# A nanobody against the helices and strands of EthD

The binder covers a largely hydrophobic patch where helices meet β-strands on EthD, an ethyl tert-butyl ether degradation protein from Sordariales. Charged residues line the rim of the patch.

Target sequence: MASDTLTFLYPNDSQAGYDMDYLIDKHMPMIQSRWNRSGLTSWAVTNFTPDPEGMPPVYAFAANLIWDKKESLSEALGGGDLDSIVNDMTDFNKKKPIILVGDTVGKTL

Starting nanobody: QVQLVESGGGSVQAGGSLRLSCAASGNISSRYSVGWFRQAPGKEREGVAALVSFLNSTYYADSVKGRFTVSLDNAKNTVYLQMNSLKPEDTALYYCAAARVILLDLESLEELATYWGQGTQVTVSA

Numbering is sequential along each chain, with no antibody scheme. All structures and outcomes here are computed, and none comes from an assay.

At the start, CDR3 pairs its backbone with a target strand, CDR2 rests on a helix, and CDR1 reaches an aspartate. Each candidate is made from the baseline, the best design so far, and compared with it. Mutations are always in the binder.

## CDR3 and its CDR1 neighbor

Is L112M an improvement for binding the target? No, it is predicted to be a large step backward. In CDR3, L112 lies against target I98, while the methionine variant has no reliable pose. Branched leucine may fit here better than a more flexible chain.

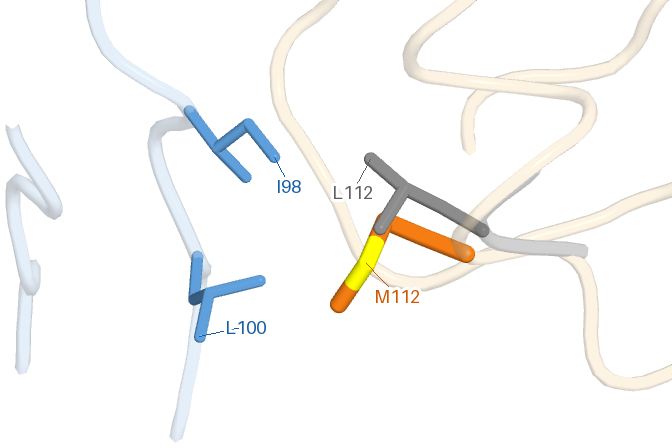
L112M near target I98 and L100, with the old side chain gray, the new one orange and target residues blue. These views use one predicted model apiece and draw its polar contacts as dashes; only those that persist from model to model count as bonds in the text.

True or false: R31T+I102T would boost affinity. False; predicted affinity drops sharply, and no dependable pose emerges. R31 in CDR1 forms a salt bridge with target D4 and touches target L73 and V101. I102 in CDR3 nestles among target L6, L77, L82, I99 and V101. Threonine removes a charge at one site and adds polarity at the other, and either could be responsible.

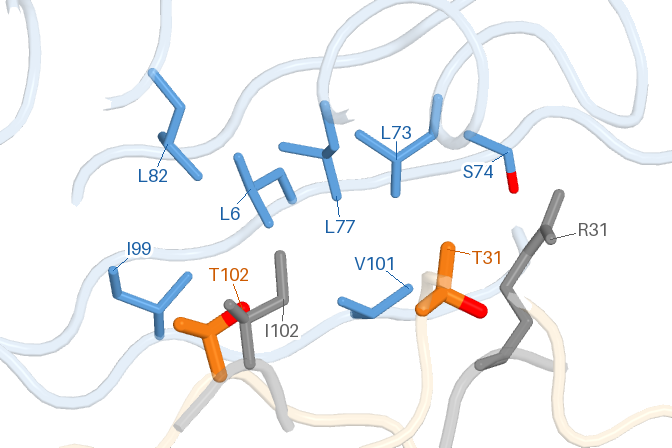
R31T+I102T with target L6, L73, L77, L82, I99 and V101.

How would R31H+L104H change engagement with the target? It greatly weakens modelled engagement, leaving the pose uncertain. Histidine is shorter than arginine and mostly neutral, so it probably cannot keep the bridge to target D4. It also brings polarity where L104 in CDR3 meets target V86, K96, P97 and I99. The two effects cannot be separated.

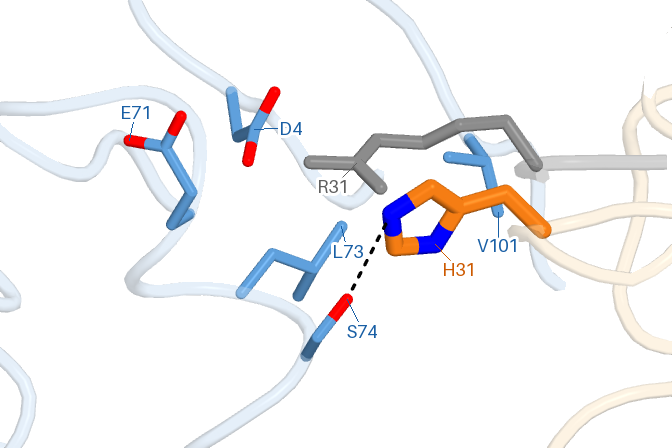
R31H near target D4, E71, L73 and V101.

Does D105E improve on the baseline? Yes, it is a predicted improvement, and it is carried forward. Neither residue at this CDR3 position touches the target steadily. Glutamate keeps the charge and extends its reach, but the contacts do not explain the gain.

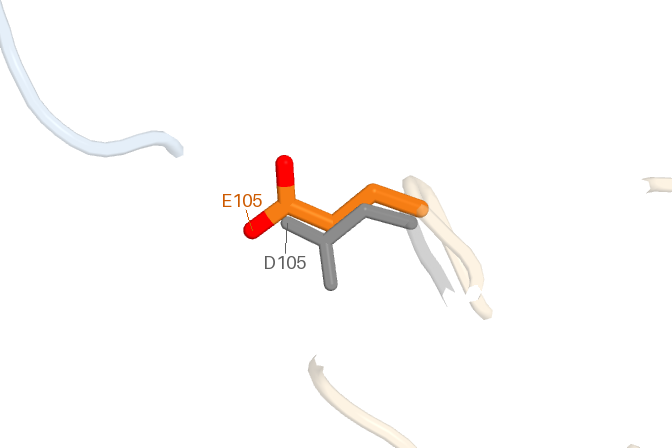
D105E, with no target residue close enough to draw.

## The helical face and the surrounding loops

True or false: S57F+L104Y would raise affinity. False; computed affinity falls a long way. S57 in CDR2 has no steady contact, and phenylalanine only grazes target D83. Y104 trades target P97 for L82. Binder R100 loses its backbone hydrogen bond to target V101, and binder I102 leaves target L6, suggesting that CDR3 shifts.

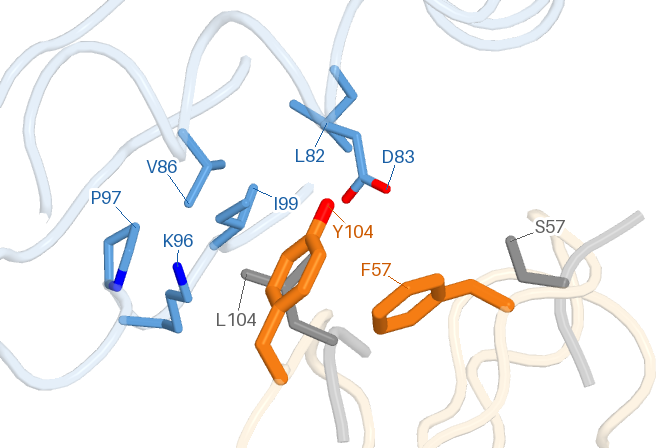
S57F+L104Y with target L82, D83, V86, K96, P97 and I99.

What would I28T+L109F do to engagement? It weakens predicted engagement. Neither position 28 in CDR1 nor 109 in CDR3 holds a target contact before or after. An effect on loop shape is possible, but the contacts offer no explanation.

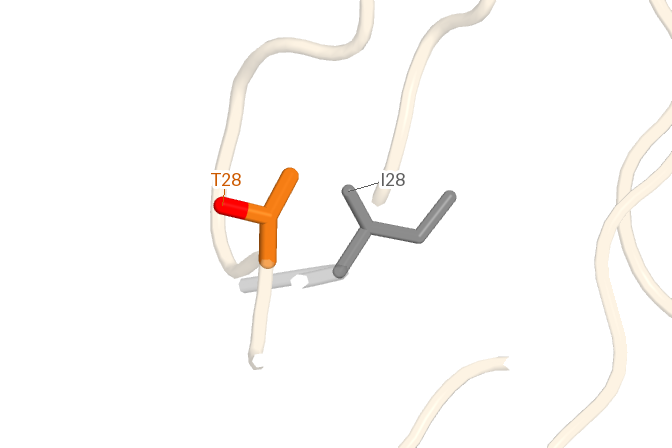
I28T, with no target residue near enough to show.

Is L55T+L104Y a better binder? No, it is predicted to be on par, so the baseline stays. In CDR2, L55 rests on target L77, whereas the smaller threonine just brushes target L82. Y104 keeps target V86 and K96 but gives up P97 and I99. Binder I102 loses target L6 and L77, perhaps offset by binder F54 reaching target V101.

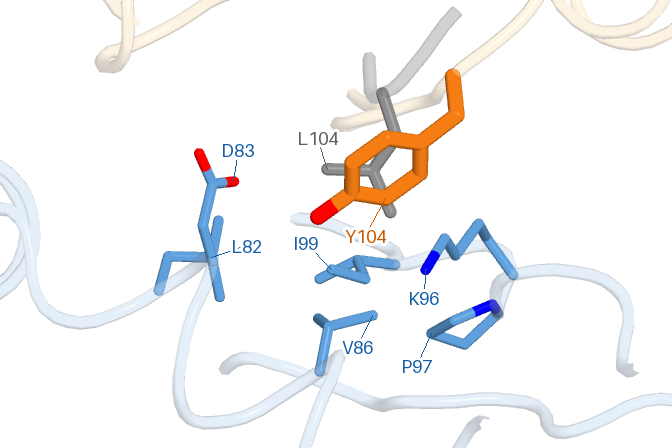
L104Y beside target L82, D83, V86, K96, P97 and I99.

True or false: S57F alone would boost affinity. False; predicted affinity goes down. Where serine makes no steady contact, the ring only skims target L82, so it probably stays largely exposed. The decline comes even though binder R31 gains a hydrogen bond to target S74.

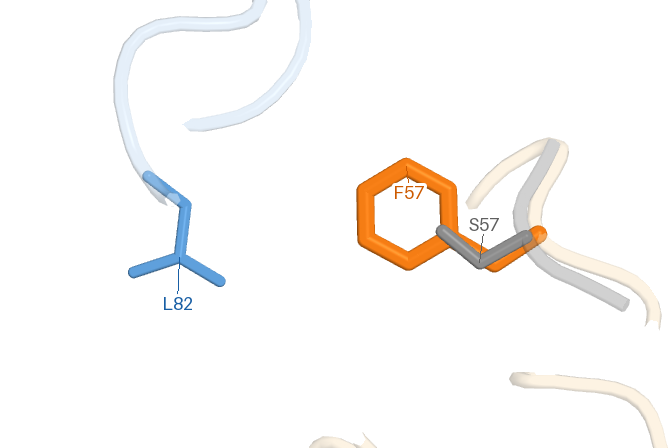
S57F near target L82.

## Along the target strand

How would V101A alter engagement? It weakens computed engagement. The binder's V101, in CDR3, lightly touches target I99, L100 and V101, while alanine settles against target L100. That contact does not explain the loss. Valine's preference for an extended backbone may help the strand pairing.

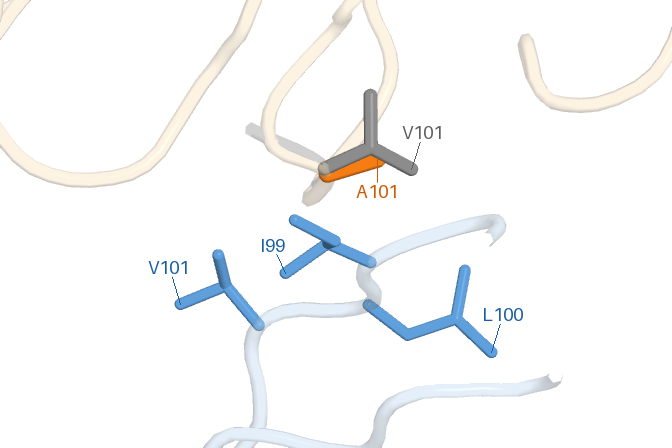
Binder V101A opposite target I99, L100 and V101.

Is S57F+V101A an improvement? No, it is a predicted step backward. F57 now presses on target D83, a poor partner for a nonpolar ring, and A101 only skims target I99 and L100. Binder L103 and E105 gain contacts with target I98 and K96, respectively. However, binder R100 loses its backbone bond to target V101 and its salt bridge to target D103, suggesting a loosened pairing.

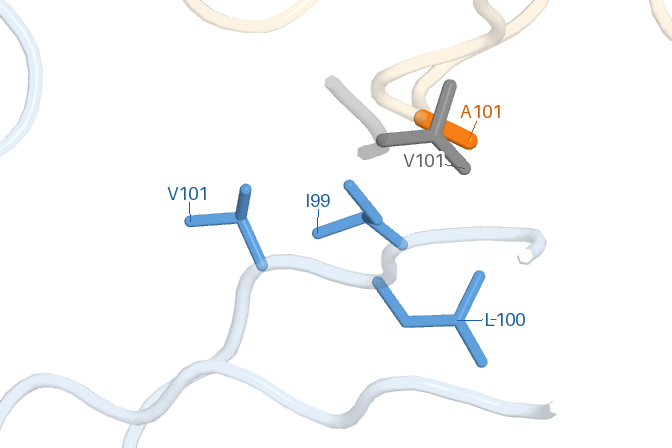
Binder V101A alongside target I99, L100 and V101.

True or false: V101A+L104Y would increase affinity. False; modelled affinity stays level. A101 again meets target L100, and Y104 retains only target K96. Binder I102 loses target L6 and L77, while binder F54, L55 and S108 pick up target V101, L82 and I98, respectively. Since V101A alone does worse, tyrosine appears to compensate in this setting.

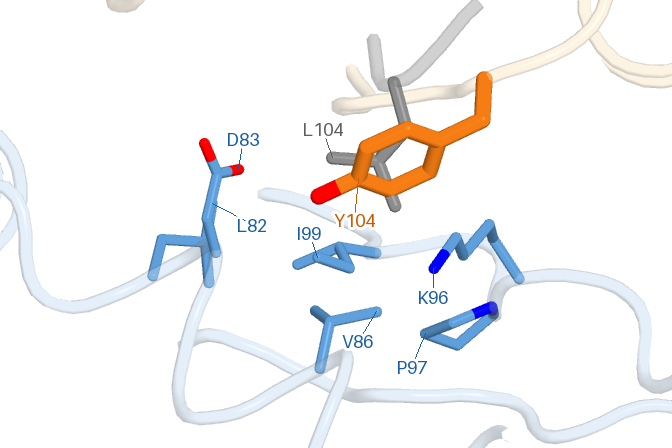
L104Y with target V86, K96 and nearby residues.

## Where CDR2 and CDR3 meet the helices

How would S30T+L55W affect engagement? It severely weakens predicted engagement, and no trustworthy pose remains. S30 in CDR1 has no steady contact, while L55 leans on target L77. Tryptophan may be too bulky there, though neither mutation is tested alone.

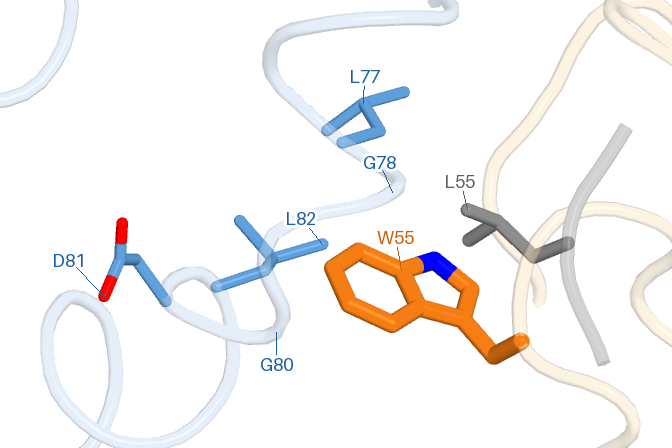
L55W near target L77, G78, G80, D81 and L82.

Does L104W bind better than the baseline? No, it is expected to be on par. Tryptophan keeps target V86, K96 and I99 and loses P97, so this rim site seems to have room for a large ring. Binder I102 leaves target L6 and L77, binder L55 moves from target L77 to L82, and binder F54 gains target S74.

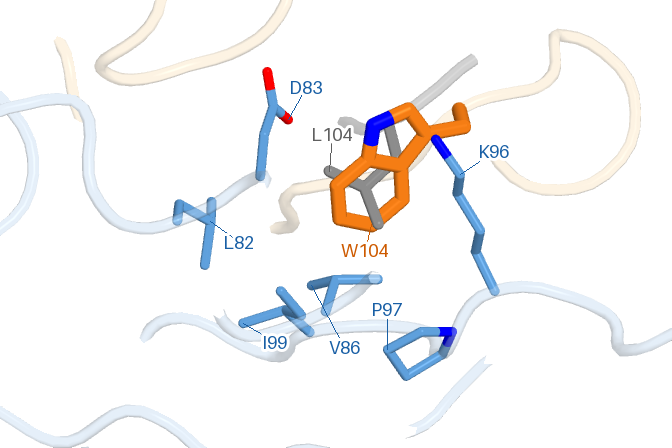
L104W beside target V86, K96, P97 and I99.

True or false: I102F would boost affinity. False; predicted affinity plunges, with no reliable pose. Isoleucine fits among the target's aliphatic side chains while its backbone bonds to target I99. Phenylalanine is also hydrophobic, so size and shape are the likely problem.

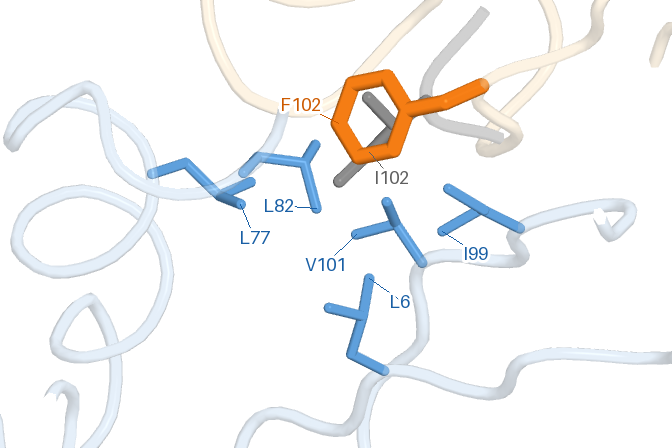
I102F among target L6, L77, L82, I99 and V101.

What would L55F do to engagement? It weakens modelled engagement. The ring keeps target L77 and adds L82, and binder R31 and F54 both gain target S74. Yet binder I102 loses target L6, L77 and L82. The added bulk may displace it from the helical face.

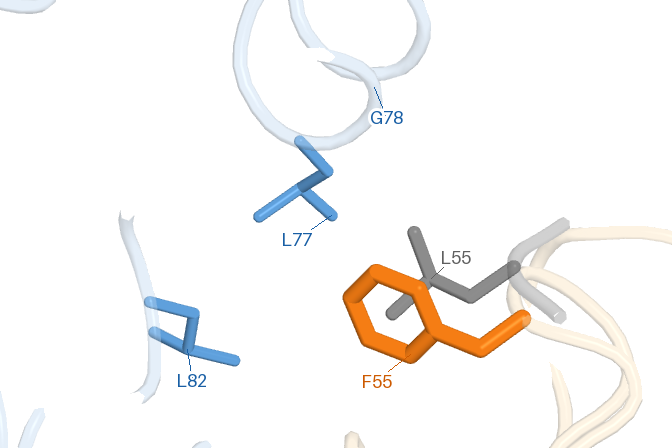
L55F beside target L77, G78 and L82.

Is L104Y+S108P an improvement? Yes, it is a predicted improvement and becomes the baseline. Y104 gives up target P97 and I99, keeps V86 and K96, and hydrogen-bonds to target D83. In CDR3, S108 has no steady contact, but proline rests on target I98, as binder L103 now does too. Binder I102 loses target L6, and binder L55 shifts from target L77 to L82. Proline may steady the loop while tyrosine secures the rim, but neither is tested alone.

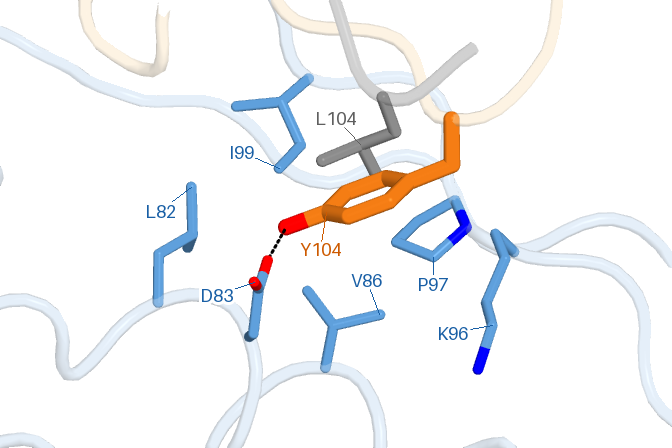
L104Y with target D83, V86, K96 and neighboring residues.

## What this surface asks of a binder

The best design overall carries L104Y+D105E+S108P. It is predicted to bind far better than the starting nanobody, with a confidently modelled interface.

Final sequence: QVQLVESGGGSVQAGGSLRLSCAASGNISSRYSVGWFRQAPGKEREGVAALVSFLNSTYYADSVKGRFTVSLDNAKNTVYLQMNSLKPEDTALYYCAAARVILYELEPLEELATYWGQGTQVTVSA

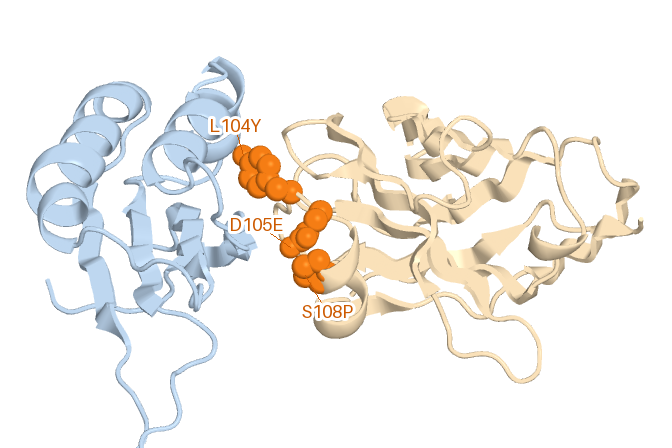
The final complex, with the target pale blue, the binder pale orange and side chains that differ from the start as orange spheres.

The predictions favor a CDR3 whose backbone pairs with target V101 and I99 through binder R100 and I102. Isoleucine suits position 102, against target L82, I99 and V101, and valine is preferred over alanine just before it. Nonpolar binder residues L103, P108 and L112 gather on target I98, while F54 and L55 cover target L77 and L82.

At the rim, the modelled interface uses arginines: R31 for target D4 and E71, and R100 for target D103. Position 104 accepts a ring, with tyrosine able to reach target D83 in the design that has P108. Glutamate is favored at 105 for reasons the contacts do not reveal.

The predictions argue against phenylalanine at 55, 57 or 102, and methionine at 112. Replacing R31 or putting threonine at 102 also looks risky, although those mutations appear only in pairs.